Q: The target is a DUF721 domain-containing protein from the Parcubacteria group.

Target sequence: MTKSLAEIMKLSRVGIDEFDVRYWVQRYVEGLLGGGVRCREVKGGRMVLVAESACLRQELYLLKEDLRVAVQQNTGYEAREIEVGYL

Starting nanobody sequence: QVQLVESGGGLVQAGDSLRLSCAASGRTSSLYTMAWFRQAPGKEREFVAAIFLKEGFAYYADSVRGRFTISKDNAKNTVNLRMNSLKSEDTAIYYCAASRRPLPYRLLKVENFDYWGQGTQVTVSS

The two are predicted to dock like this:
């Protein structure tokens, strides 16, 4: 039995790969703030972002809600908890 | 030194779809964020959708999420807004805007966009 295109696309949307979300978030925060920021971890609805300076950490902290919106709208992933730490 | 020209507006009935296009010309390599705003009669210009031209990341106002899709066509230097399931409250002049900066959601406001188009009218009758 041959799977239809619709069935294949449905299967590809079932699991949101948290490693892919981590890379997406990494690209996003680097686009906004430049170098010196990273997405360390995405797991179980928790995202950990880190930055090399206090100024960049404050910028990340102020972006938490923006990040939650962007991730949801672009990947479908629900970021229930966002932590900001040191690189 | 960047010019934005909107097209695709018109008169439609509720439930219909429309596709707006914004053609950018001039020094377009300086642009990072492009967006659609709209202004209904008697109201302030409000954000509709935005896209980062390099990465393709998108944002939507809550009122249009799930119904509108912003996309880019790199071959034609255009940004499109596909509007599905149109409602009478979508009636407005739609403006294309562009910024040289990446703009997070909280900064998707009129004062943060450097270039503006002339607008295209969308009228949704019930």
């Amino acid at each position: 039995m041959t799977k239809s295109l619709a069935e294949i696309m449905k299967l590809s949307r079932v699991g949101i790969d948290e490693f892919d979300v981590r890379y997406w978030v990494q690209r996003y925060v680097e686009g906004l703030l430049g170098g010196g920021v990273r997405c360390r971890e995405v797991k179980g609805g928790r995202m950990v972002l880190v930055a090399e300076s206090a100024c960049l950490r404050q910028e990340l902290y102020l972006l938490k809600e923006d990040l939650r919106v962007a991730v949801q709208q672009n990947t479908g992933y629900e970021a229930r908890e966002i932590e900001v730490g040191y690189l | 030194q960047v010019q934005l020209v909107e097209s695709g507006g018109g008169l439609v009935q509720a439930g219909d779809s429309l596709r707006l296009s914004c053609a950018a010309s001039g020094r377009t390599s300086s642009l990072y964020t492009m967006a659609w705003f709209r202004q209904a009669p008697g109201k302030e210009r409000e954000f509709v959708a935005a896209i980062f031209l390099k990465e393709g990341f998108a944002y939507y106002a809550d009122s249009v999420r799930g119904r509108f899709t912003i996309s880019k066509d790199n071959a034609k230097n255009t940004v499109n807004l596909r509007m599905n399931s149109l409602k009478s409250e979508d009636t407005a002049i739609y403006y294309c805007a562009a910024s040289r900066r990446p703009l997070p959601y909280r900064l998707l406001k009129v004062e943060n966009f450097d270039y503006w188009g002339q607008g295209t009218q969308v009228t949704v009758s019930s």

A: The structures and binding effects that follow, however plausible, are computed rather than measured.

Q: Numbering sequentially along each chain, the first step is Y32F+F52W in the binder. Y32 in CDR1 grazes target G31, and F52 in CDR2 rests on target L32. What happens?

A: Predicted affinity is about unchanged, so the starting design stays. F32 makes no lasting contact, W52 spreads over target Y28, G31 and L32, and binder E55 gains a salt bridge to target R27. The added contacts bring no evident benefit.

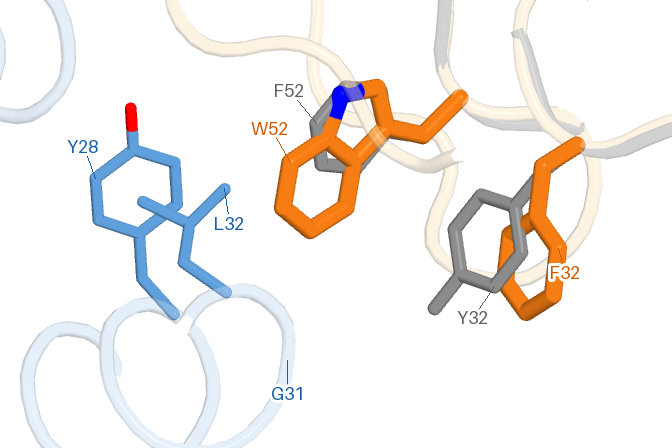
F52W+Y32F near target Y28, G31 and L32, with old side chains gray, new ones orange and target residues blue. Each close-up shows one of several predicted models, with close polar atoms joined by dashes; some don't hold up in repeat predictions, and the text doesn't count them.

Q: What about F52L+Y59A+Y105K+R106L? F52 meets target L32, while Y59 hydrogen-bonds to target Y28 and touches A70. In CDR3, Y105 lies against target V69, and R106 hydrogen-bonds to target L62 and D66.

A: This scores below the start, with no reliable bound structure. Losing three aromatic rings may strip away too much packing, though no single edit can be blamed.

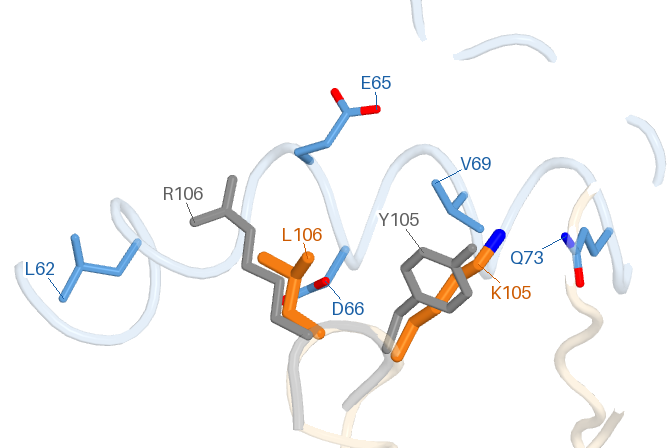
R106L+Y105K on the earlier pose, with target L62, E65, D66, V69 and Q73.

Q: And R106K alone? The arginine reaches the backbone of target L62 and lies along D66.

A: Predicted affinity decreases, and the binder's placement becomes uncertain. Lysine keeps the charge but lacks arginine's flat hydrogen-bonding group, so positive charge alone seems insufficient here.

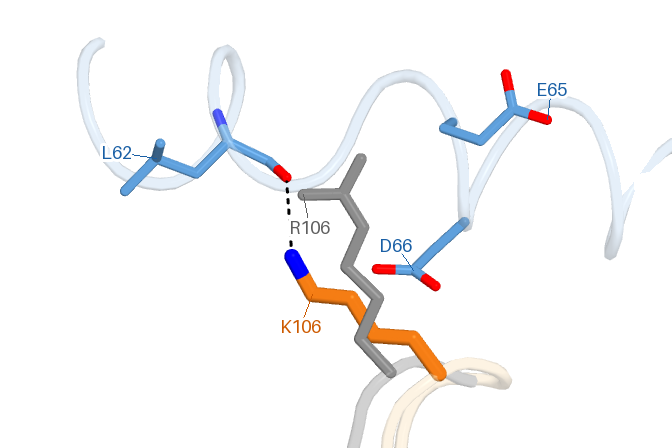
R106K beside target L62, E65 and D66.

Q: Suppose it comes within G56S+F57L+Y59W+R106K? G56 has no stable contact, F57 sits against target W24, R27 and Y28, and Y59 bonds to that same Y28.

A: The combination comes out behind, without a dependable pose. R106K is already unfavorable alone, so the effect of reshaping CDR2 cannot be separated out.

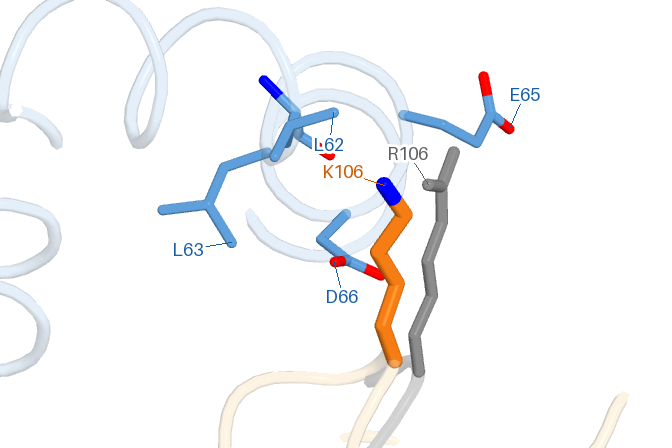
R106K on the earlier pose, with target L62, L63, E65 and D66.

Q: F57Y only adds a hydroxyl to the ring facing target W24, R27 and Y28. Does that matter?

A: It is expected to reduce affinity. No trustworthy complex emerges, but the hydroxyl may crowd the site or lose its water without finding a partner.

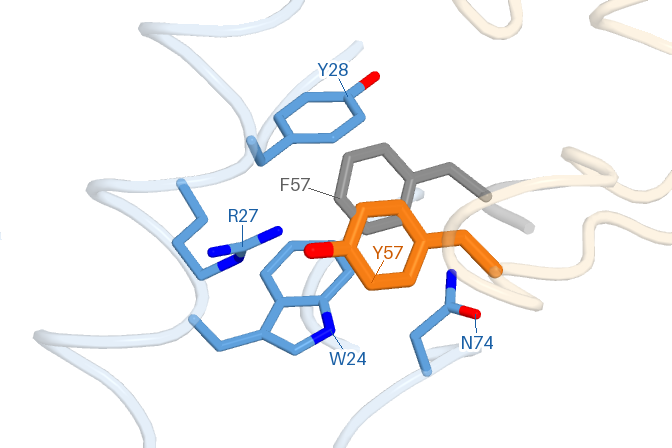
F57Y among target W24, R27, Y28 and N74.

Q: How does P102Y+P104L fare? Both CDR3 prolines touch target L32, and P104 also meets target L63 and D66.

A: It scores below the start and leaves the binding mode unresolved. Proline restricts the backbone, so replacing both with larger residues might loosen the loop or overfill the space.

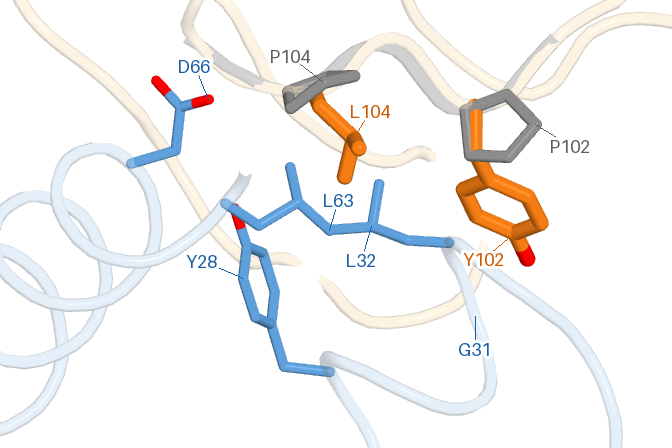
P104L+P102Y on the earlier pose, with target Y28, G31, L32, L63 and D66.

Q: What if F57I puts an aliphatic group where the ring meets target W24, R27 and Y28?

A: Predicted affinity decreases, with no convincing placement. Together with F57Y, this suggests that the patch prefers a flat, wholly nonpolar ring.

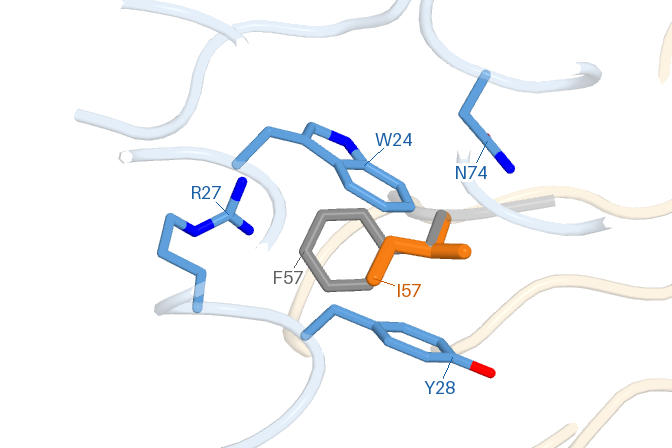
F57I among target W24, R27, Y28 and N74.

Q: Next door, A58 hydrogen-bonds through its backbone to target N74. What does A58I do?

A: It comes out ahead and becomes the best design so far. The same backbone bond remains, so the contacts don't explain the gain. A beta-branched side chain may steady the extended backbone between binder F57 and Y59.

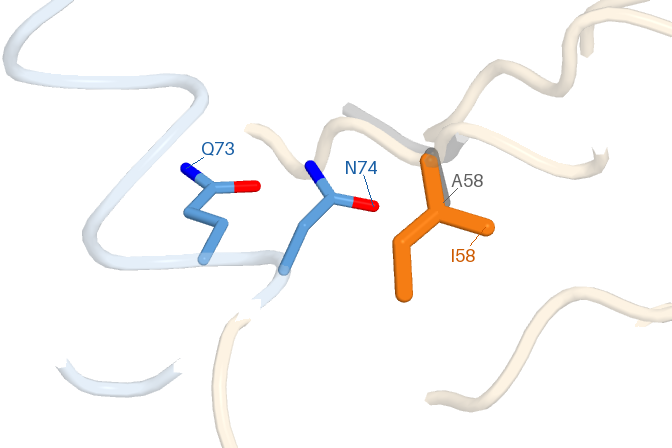
A58I beside target Q73 and N74.

Q: From there, what about I58D, at the position bonded to target N74?

A: Predicted affinity decreases sharply, and I58 stays. The variant has no reliable pose. Aspartate favors extended backbone less, and its charge could be costly to shield from water.

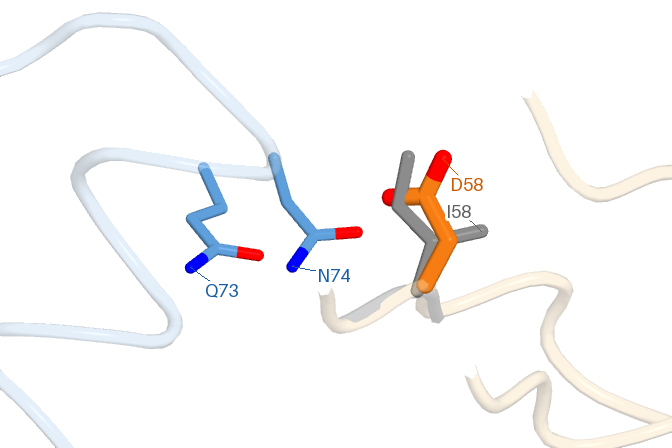
I58D on the earlier pose, with target Q73 and N74.

Q: In this design, R106 forms a salt bridge and a backbone hydrogen bond with target D66. What follows from R106S?

A: The edit is expected to enhance affinity and is carried forward. Serine keeps the backbone bond and replaces the salt bridge with a side-chain hydrogen bond, while binder E55 settles against target R27. A short donor may engage D66 with less loss of freedom than arginine or lysine.

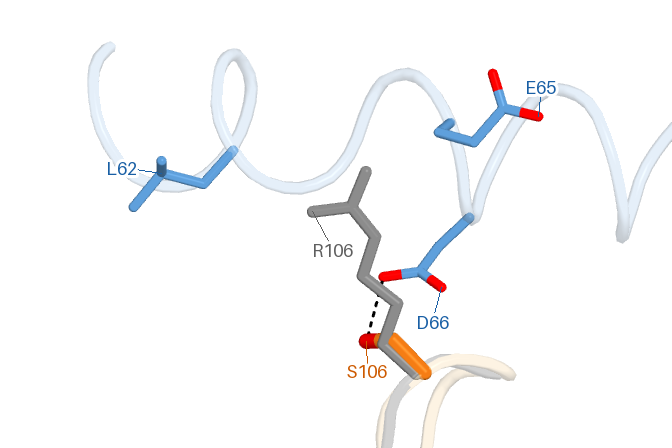
R106S beside target L62, E65 and D66.

Q: And P102Q, replacing a proline that leans on target L32?

A: That scores below the best design so far. Glutamine only brushes target G31 and L32, and binder E55 loses its contact with target R27. The loop seems to give up packing without a polar bond in return.

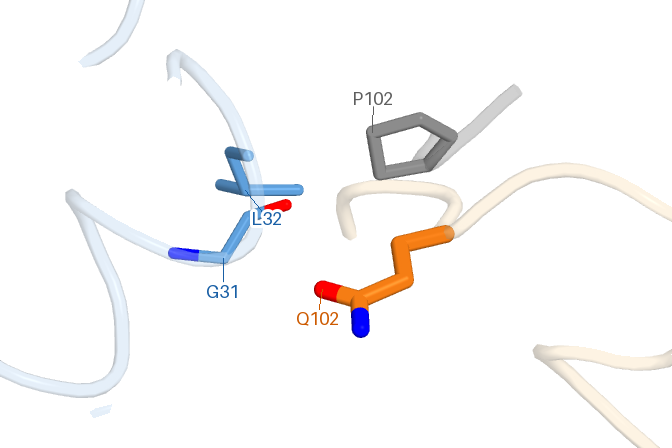
P102Q beside target G31 and L32.

Q: P104 nestles among target L32, L63 and D66. How about P104K?

A: It comes out far behind, and no clear bound arrangement is predicted. Although target D66 offers an opposite charge, the two leucines probably suit a compact, nonpolar ring much better.

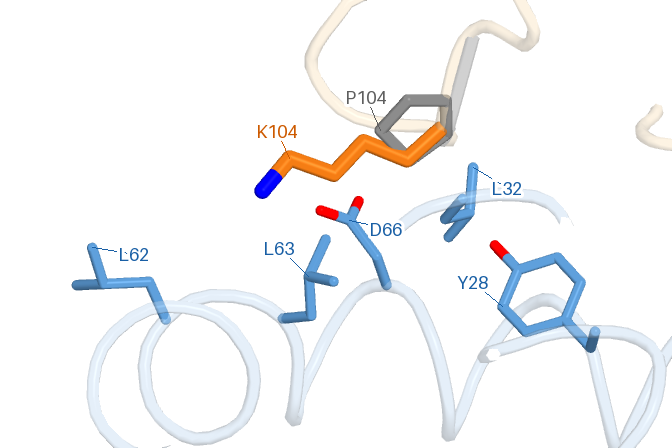
P104K on the earlier pose, with target Y28, L32, L62, L63 and D66.

Q: The next step is E55S+S99A. E55 touches target R27, while S99 in CDR3 has no steady partner. What is the result?

A: Predicted affinity increases, and both edits are kept. S55 only skims target R27 and G31, and A99 makes no lasting contact, but the binder shifts. Its F52 gains target G31, and its Y105 gains target A70 and a backbone bond to Y28. Meanwhile, binder I58 and Y59 lose their hydrogen bonds, and Y59 leaves A70. The new fit may account for the gain, but neither edit can be credited alone.

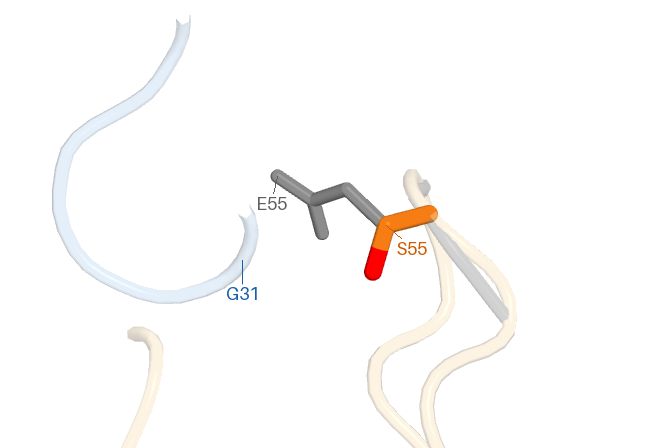
E55S near target G31, with the old binder laid onto the new pose.

Q: What of F52L+Y59P+L103F+Y105L? F52 now covers target G31 and L32, Y59 meets target Y28, L103 grazes target L32, and Y105 engages target Y28, D66, A70 and Q73.

A: This scores far below the best design so far and cannot be placed with confidence. Three contacting rings disappear, and proline may distort the CDR2 backbone; any of these changes could contribute.

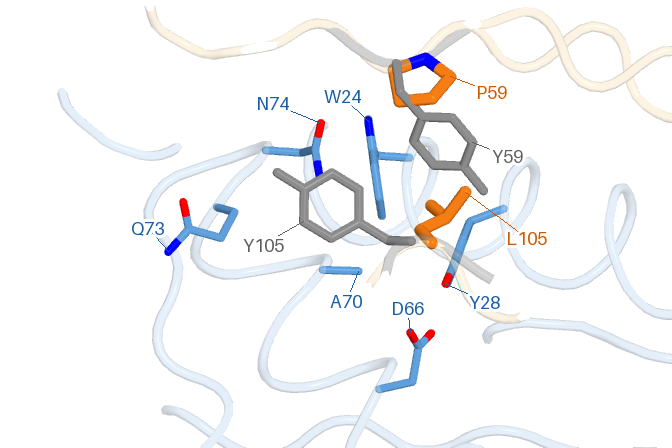
Y105L+Y59P on the earlier pose, with target W24, Y28, D66, A70, Q73 and N74.

Q: And Y32K+F52E+S55E+P102Q? Y32 has no stable contact, F52 lies on target G31 and L32, S55 skims target R27 and G31, and P102 touches target L32.

A: The set comes out ahead, making it the best design so far. K32 and E52 have no steady partners, but E55 forms a salt bridge with target R27. Q102 hydrogen-bonds to the backbone of target Y28 and covers G31 and L32. The pose shifts again, restoring the hydrogen bonds of binder I58 and Y59, while Y105 loses its bond to target Y28 and its packing against A70 and Q73.

Since P102Q alone is unfavorable in an earlier design, context appears to matter. Perhaps removing the F52 ring frees room for glutamine.

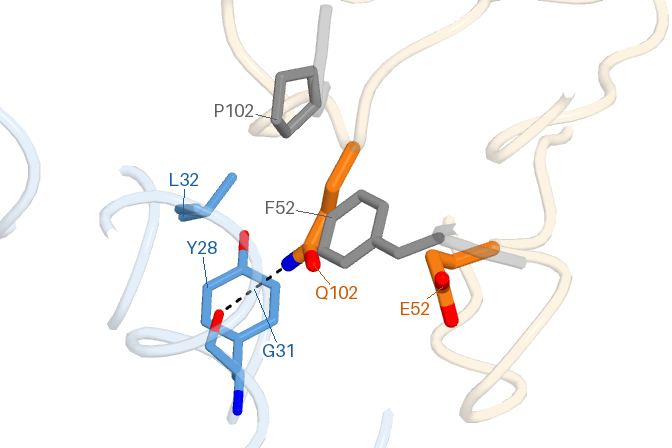
P102Q+F52E near target Y28, G31 and L32.

Q: How does I58T+L103Y compare? I58 has its backbone bond to target N74, and L103 lightly touches target Y28 and L32.

A: The pair is expected to reduce affinity. T58 adds a side-chain hydrogen bond to target N74, but Y103 only grazes target L32, and binder Y59 loses target A70. The extra bond may not repay the lost packing or the cost of shedding water.

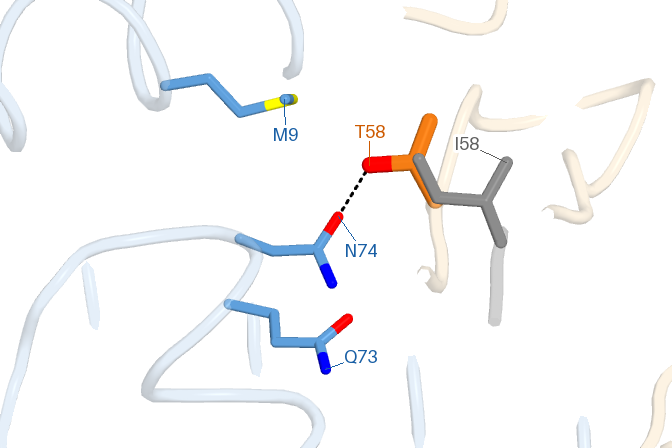
I58T near target M9, Q73 and N74.

Q: What about Y105K+S106N? Both old residues bond to target D66 through their backbones, S106 also through its hydroxyl, and Y105 rests on target V69.

A: Predicted affinity decreases steeply, leaving no credible pose. Lysine may be a poor substitute for the ring against V69, and asparagine may not reproduce serine's geometry at D66.

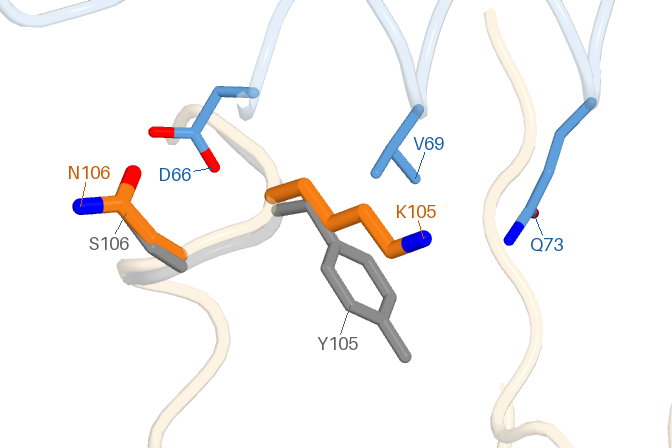
Y105K+S106N on the earlier pose, with target D66, V69 and Q73.

Q: And F57G+Y59F? F57 lies against target W24, R27 and Y28, while Y59 bonds to target Y28 and touches A70.

A: It scores below the best design so far. G57 hardly reaches the target, and F59 keeps its packing but loses the hydrogen bond. Binder E55, R65 and Y105 also lose interactions, which suggests loosening across the interface.

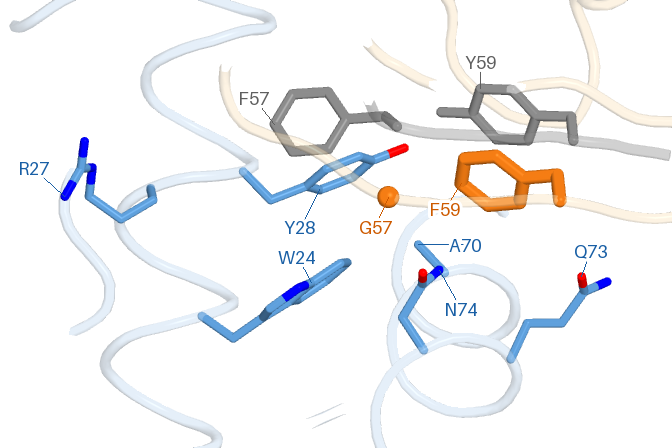
Y59F+F57G among target W24, R27, Y28, A70, Q73 and N74.

Q: Which design is best overall?

A: The one carrying Y32K+F52E+A58I+S99A+P102Q+R106S, with position 55 back at glutamate. It scores far above the start, and its interface is predicted with confidence.

Final sequence: QVQLVESGGGLVQAGDSLRLSCAASGRTSSLKTMAWFRQAPGKEREFVAAIELKEGFIYYADSVRGRFTISKDNAKNTVNLRMNSLKSEDTAIYYCAAARRQLPYSLLKVENFDYWGQGTQVTVSS

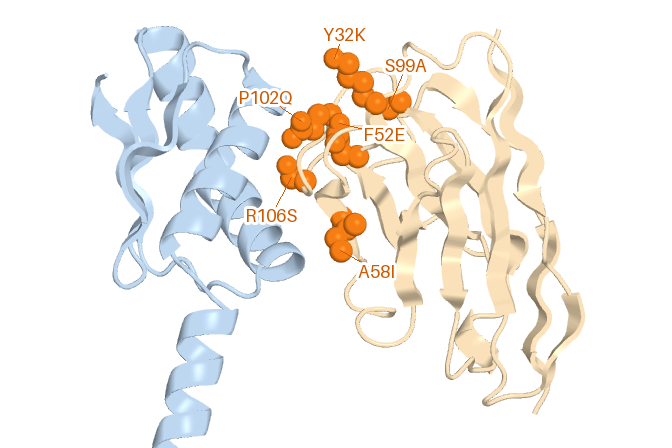
The final complex, with the target pale blue, the binder pale orange and side chains that differ from the start as orange spheres.

Q: What does this target want from a binder?

A: In CDR2, the predictions favor phenylalanine at 57 against target W24, R27 and Y28, tyrosine at 59 bonding to target Y28, and glutamate at 55 pairing with target R27. Isoleucine suits 58, whose backbone holds target N74. Framework residues Y60 and R65 add contacts around target Q72 and Q73.

In CDR3, they favor proline at 104 against target L32 and L63, tyrosine at 105 on target V69, and a small hydroxyl at 106 for target D66. Glutamine at 102 is favored only alongside its companion edits, including F52E.

They argue against aspartate at 58, lysine at 104 or 106 despite the nearby negative charge, even modest changes to F57, and removing several contacting aromatic rings at once.